Client: The target is thioredoxin: MATIDVTEDTFEQTVTTDGIVIVDAWASWCGPCRAFAPTFEKASENHTDVVFAKLDTEANQGLSAALQIQSIPTLMIFREGILVYREAGALPAAALEDLIGQVKGLDMEDVKRQVAEQNNNN

The starting nanobody is: QWQLVESGGGLVQAGGSLRLSCTASGFTSDIVSMGWYRQTAGNEREWVAFIINGIIKIYADSVKGRFTISRDNAKNTVYLQMNSLKPEDTAVYYCAARRAGRRGYSWGQGTPVTVSS

In silico complex, binder last:
Amino acid sequence: MATIDVTEDTFEQTVTTDGIVIVDAWASWCGPCRAFAPTFEKASENHTDVVFAKLDTEANQGLSAALQIQSIPTLMIFREGILVYREAGALPAAALEDLIGQVKGLDMEDVKRQVAEQNNNN
Amino acid sequence: QWQLVESGGGLVQAGGSLRLSCTASGFTSDIVSMGWYRQTAGNEREWVAFIINGIIKIYADSVKGRFTISRDNAKNTVYLQMNSLKPEDTAVYYCAARRAGRRGYSWGQGTPVTVSS
């Protein structure tokens, strides 16, 4: 499945599903972003069960600020609506595949328990 | 069984303010987003504001700068502070929440807001 674009109007609906969503925050002036784009698109074709979303930070400056994006590319992964990965920087194809596998292998009962414990400590 | 309970709606003159609240009763530790939609007669519900993962706050363009969403984790309550209200803000406001791994929103009953000119 090819990548989709996400905007501020569609962001919440896009990332809070019952599956896995990977967001690539990018801009056209960003060389490393352009270099990463083919890797991201190829992965989207290999993982049709995962949503690959591109966030154009120039077109969505309010959303980018709300997400506190300070450098690009930034990769964010949501699983079952929970943000489980966030790092700046592009990944080589092998690292991206490994990361997707790790996200698919998460013990989501344990992740939810950890989130609940952090909420209770506040 | 859990539910969403809204309050704070009513009649207000243009330029005025209202504060909506929505409290999630029951087990809520797995809520991944919580916020507000609104609906006018004959139209589909449109999103207004959401808090995602407890920290990411987003707003529809039509309300930016006028509406503020906040969350009180201790009370499992989300607030929508609506300032500088306009007649076009007249709608039924619905609290919406999504739990981790669930498809679709859980919805409140709705609270009517009327802004008179």

Where do they meet?

Consultant: On a site that includes the target's acidic Glu8, Asp9, Glu12 and Asp18, the loop residue Thr16, and the stretch from Glu80 to Leu83. All three binder CDR loops take part, along with some framework. Numbering is sequential along each chain, not by an antibody scheme. All structures and binding effects here are computed estimates, with no experimental test behind them.

Client: Step 1 is G104E in CDR3. What happens?

Consultant: Predicted affinity is higher, so this becomes the parent, the design that later swaps build on. Neither glycine nor glutamate makes a lasting contact with the target, so the contacts don't explain the gain.

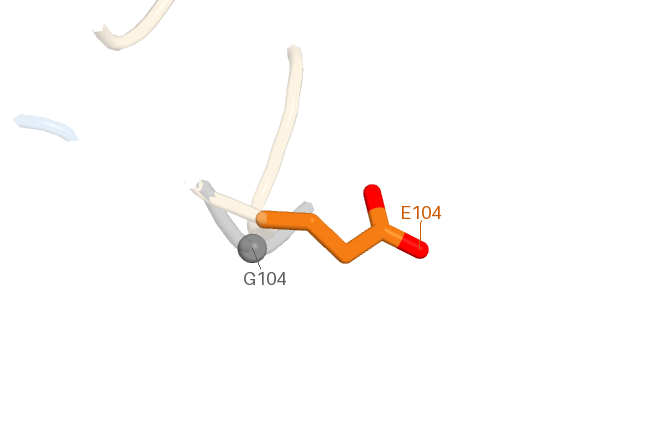
The G104E swap, with no target residue near enough to draw; close-ups show the old side chain in gray, the new one in orange and target residues in blue. In every panel, a dashed line is a polar contact in that particular model; only those that persist from model to model count as bonds in the text.

Client: Step 2 pairs G54N with I58L in CDR2.

Consultant: Predicted binding is essentially unchanged, and the parent stays. Binder Asn54 adds a hydrogen bond to target Asn119. Leu58 rests against target Phe11 and Leu63, where isoleucine only grazed the surface, and binder Ser33 now meets target Thr16. Extra contacts need not mean a higher rank.

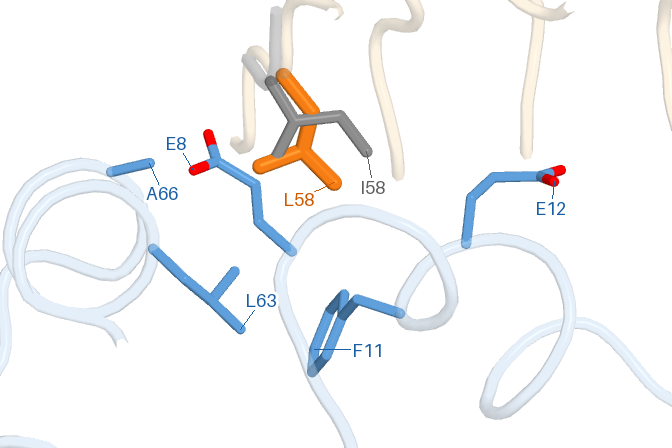
The I58L swap with target Glu8, Phe11, Glu12, Leu63 and Ala66.

Client: What about step 3, R98K in CDR3?

Consultant: It ranks higher and becomes the parent. Like arginine, lysine lies against target Thr16 and hydrogen bonds to its side chain and backbone, but it gives up the salt bridge to target Glu12. Its smaller charged tip may fit more comfortably beside Thr16.

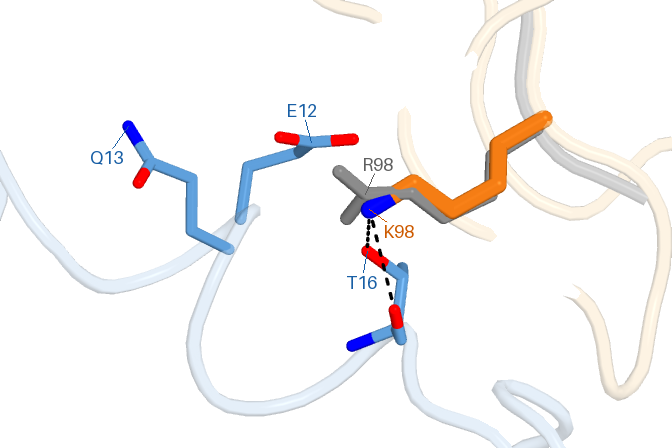
The R98K swap with target Glu12, Gln13 and Thr16.

Client: Step 4 combines Y59H in CDR2 and R102Q in CDR3.

Consultant: Predicted binding is improved, and both swaps carry forward. Both sit at the rim: position 59 skims target Glu8 before and after, while 102 goes from brushing target Thr16 and Thr17 to brushing only Thr16. Binder Trp47 gains a hydrogen bond to target Asp9, which may help, but neither swap can be credited alone.

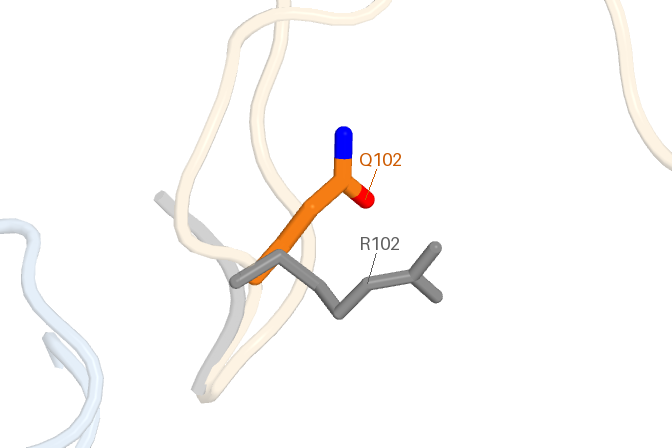
The R102Q swap, with no target residue in drawing range.

Client: And step 5, I52N with I56R in CDR2?

Consultant: It ranks far lower and is dropped. In the parent, Ile52 sits against target Phe11 and Glu12, and Ile56 against target Leu67. The variant has no reliable modelled placement. Polar and charged groups probably suit this largely greasy patch poorly, though the two effects can't be separated.

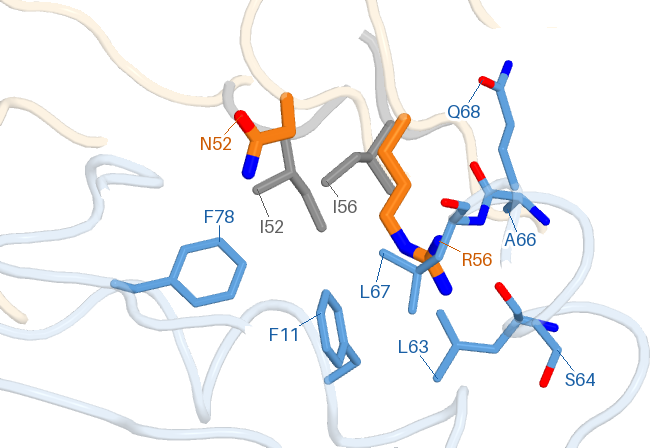
The I52N and I56R swaps laid onto the parent's pose, with target residues including Phe11, Leu63, Leu67 and Phe78.

Client: Step 6 is V32Y in CDR1.

Consultant: Predicted affinity is much lower, so valine stays. Binder Val32 nestles among target Thr16, Gly81 and Ile82, whereas the tyrosine variant can't be positioned with confidence. The ring is probably too large for that space.

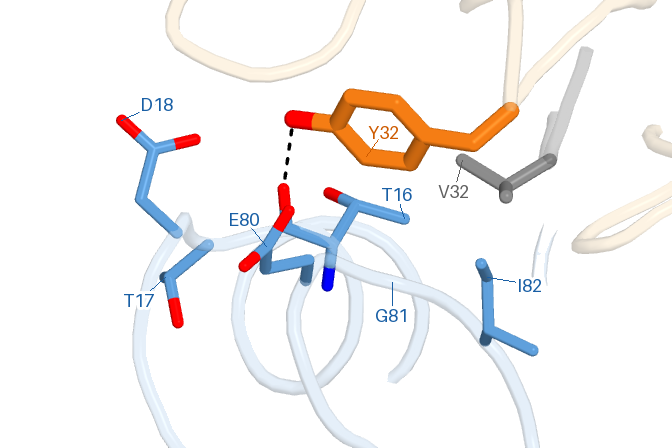
The V32Y swap with target Thr16 to Asp18 and Glu80 to Ile82.

Client: How does step 7, R103Y in CDR3, fare?

Consultant: It is predicted to destabilize the complex greatly and isn't kept. Binder Arg103 lies along target Asp18 and forms a salt bridge with it, while the uncharged tyrosine leans on target Thr17 instead. Binder Trp47 also shifts its contacts toward target Glu12, and the parent's hydrogen bond from binder Tyr37 to target Gln13 disappears. Losing the charge pair is a likely cause.

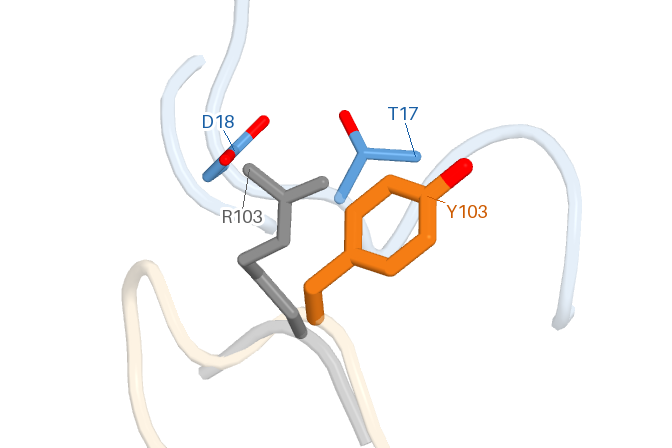
The R103Y swap with target Thr17 and Asp18.

Client: Step 8 is F50L in CDR2.

Consultant: Predicted binding is sharply reduced, and the parent stands. The ring of binder Phe50 presses against target Glu12, but leucine finds no stable contact. The binder shifts, losing its Tyr37 bond to target Gln13, its Lys98 packing against Thr16 and its Arg103 salt bridge to Asp18. The ring may help set the binder's orientation.

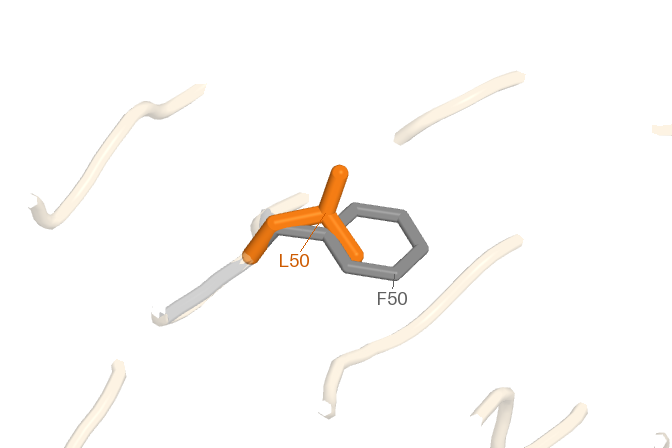
The F50L swap, with the parent laid onto the new pose and no target residue close enough to show.

Client: What does step 9, K57E in CDR2, do?

Consultant: It ranks about the same, so lysine remains. Either side chain only grazes target Ala66, which may be why reversing the charge matters so little.

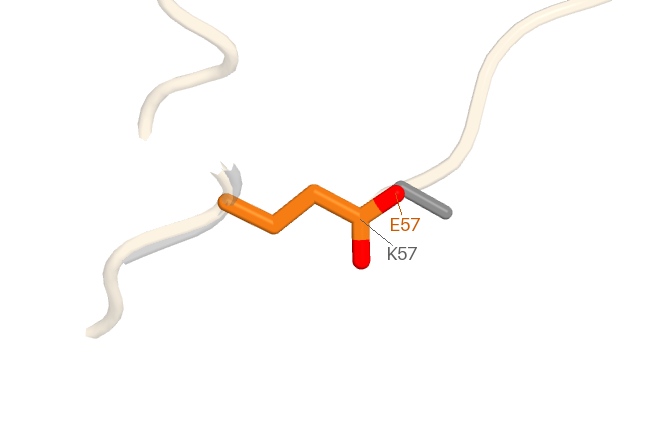
The K57E swap, with no target residue near enough to appear.

Client: Step 10 is F50R.

Consultant: This ranks far lower and is set aside. The phenyl ring that met target Glu12 is gone, and no trustworthy bound arrangement emerges. Arginine near a glutamate sounds attractive, but this spot appears to depend on shape more than on opposite charge.

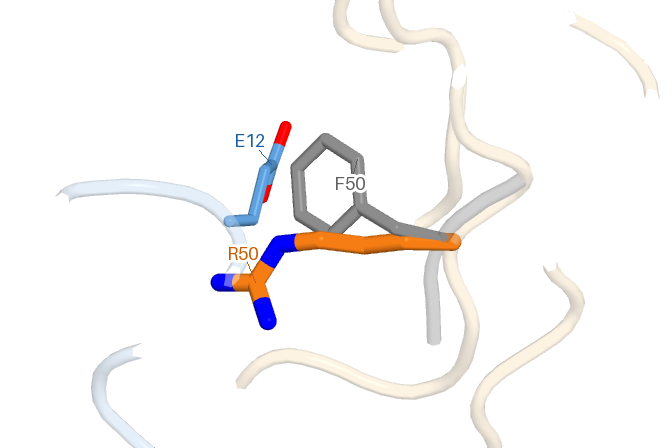
The F50R swap with target Glu12.

Client: Step 11 joins S33T in CDR1 with I58L.

Consultant: Predicted affinity is far lower, and neither is kept. Binder Thr33 retains serine's hydrogen bond and packing with target Glu12 and also reaches Thr16, while Leu58 again meets target Phe11 and Leu63. However, binder Val32 loses target Thr16, and binder Tyr37 loses Gln13. Since I58L was in a neutral pair in step 2, crowding by threonine's extra methyl is the likelier cause, though no variant isolates it.

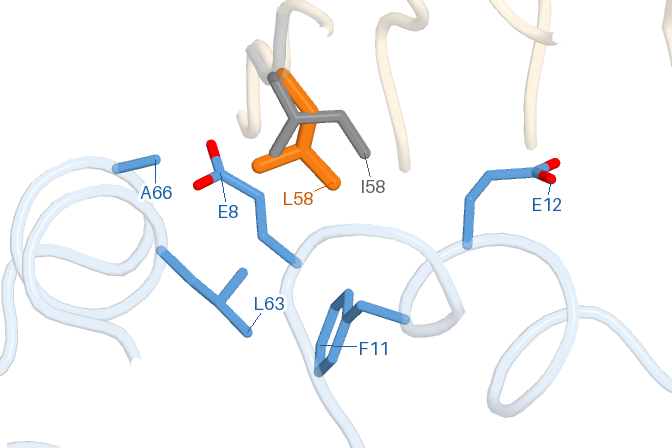
The I58L swap among target Glu8, Phe11, Glu12, Leu63 and Ala66.

Client: And step 12, V32M with K57I?

Consultant: Predicted binding is greatly reduced, leaving the parent in place. Methionine keeps valine's contacts with target Gly81 and Ile82 but loses Thr16. Isoleucine at 57, like lysine, hardly reaches target Ala66. That suggests the longer side chain at 32 is the problem, although the swaps come together.

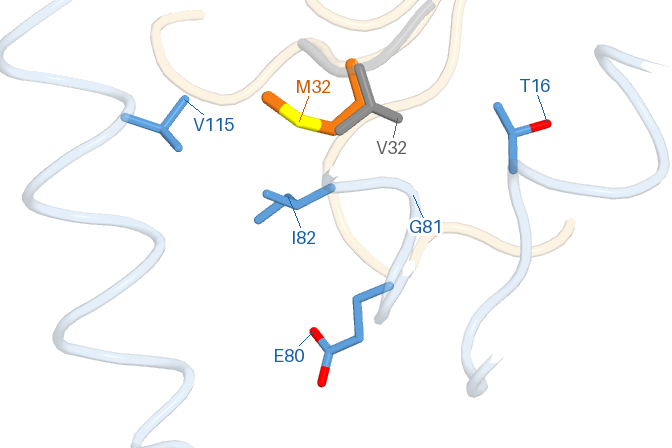
The V32M swap with target Thr16, Glu80, Gly81, Ile82 and Val115.

Client: Step 13 is K57R.

Consultant: Predicted affinity is about level, and the parent is retained. Arginine has the same glancing contact with target Ala66 as lysine, consistent with a position that contributes little.

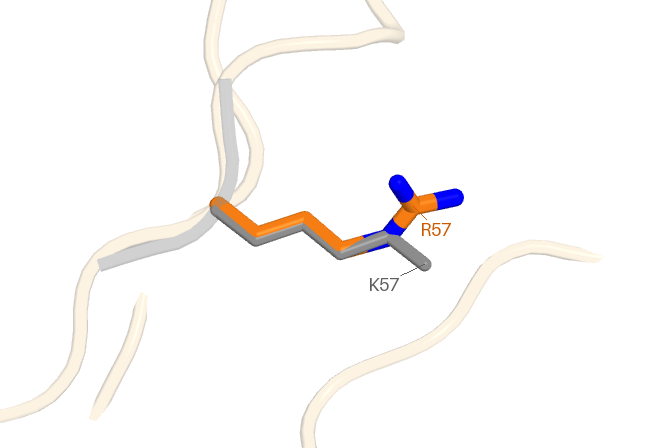
The K57R swap, with no target residue close enough to draw.

Client: What about step 14, K98R?

Consultant: It ranks far lower, so Lys98 stays. Arginine keeps a hydrogen bond to target Thr16 but loses lysine's packing and backbone bond there. The direction agrees with step 3. Arginine did make those contacts in the earlier parent, however, so its fit seems to depend on the surrounding residues.

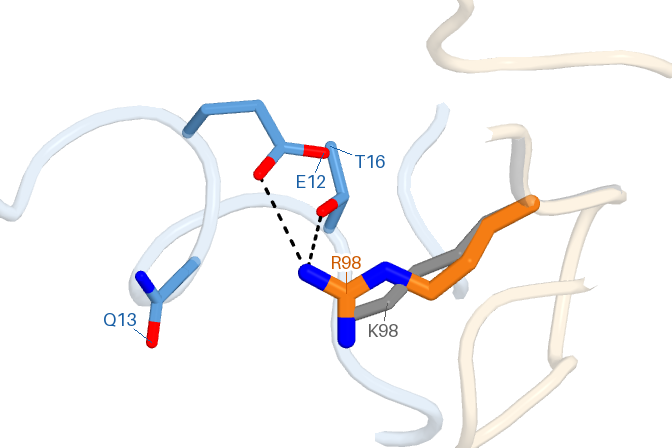
The K98R swap with target Glu12, Gln13 and Thr16.

Client: Step 15 is V32L.

Consultant: The swap is predicted to destabilize the complex severely and is dropped. Leucine touches target Gly81 but loses Thr16 and Ile82. CDR3 suffers too: binder Lys98 and Gly101 lose their hydrogen bonds to the backbones of target Thr16 and Glu80, and binder Ala100 leaves target Ile82. Even one extra carbon may wedge the surfaces apart.

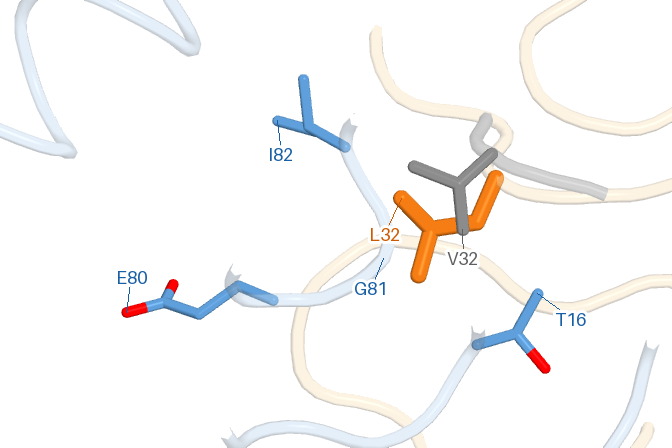
The V32L swap with target Thr16, Glu80, Gly81 and Ile82.

Client: And step 16, F50W?

Consultant: Predicted binding is much reduced, so phenylalanine remains. Tryptophan still lies against target Glu12, but binder Tyr37 loses its bond to target Gln13, and binder Lys98 its packing against target Thr16. Being aromatic is apparently not enough, and the larger ring may disturb its neighbours.

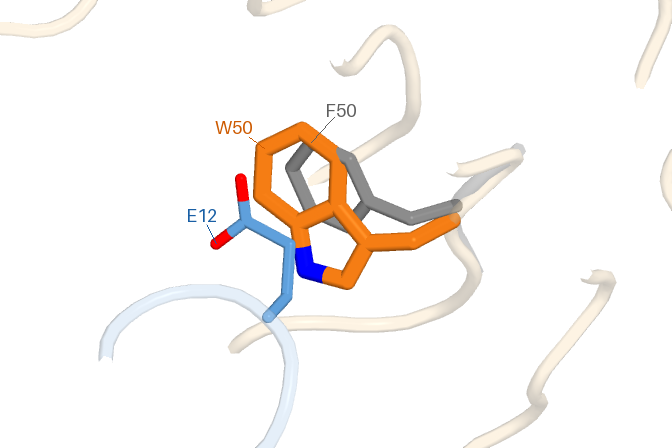
The F50W swap with target Glu12.

Client: Which design comes out on top?

Consultant: The parent from step 4, carrying G104E, R98K, Y59H and R102Q. It ranks far higher than the start, and its interface is predicted with confidence.

Its sequence is: QWQLVESGGGLVQAGGSLRLSCTASGFTSDIVSMGWYRQTAGNEREWVAFIINGIIKIHADSVKGRFTISRDNAKNTVYLQMNSLKPEDTAVYYCAAKRAGQREYSWGQGTPVTVSS

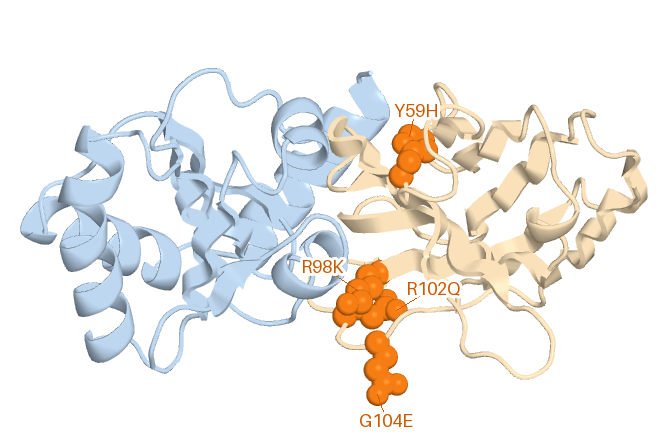
The whole final complex, with the target in pale blue, the binder in pale orange and side chains that differ from the start as orange spheres.

Client: So what does this target want from a binder?

Consultant: The predictions favor closely fitted side chains around target Glu12 and Thr16. Binder Phe50, Ile52, Ser33 and Tyr105 surround Glu12, the last two supplying hydrogen bonds. At Thr16 they favor a compact valine at binder position 32, which also reaches target Gly81 and Ile82, and lysine over arginine at 98.

They also favor a positive Arg103 facing target Asp18, and hydrophobic residues at 52 and 56 against target Phe11 and Leu67, though those two are only varied together. Binder Asn53 and Gly101 hydrogen bond to the target backbone between Glu80 and Leu83, but like Tyr105 they are never swapped.

Position 57 tolerates either charge, and the top design carries swaps at the peripheral positions 59, 102 and 104. The predictions argue against enlarging Val32, replacing Phe50 with something smaller, larger or charged, removing the charge at 103, making both 52 and 56 polar and, less certainly, adding bulk at Ser33.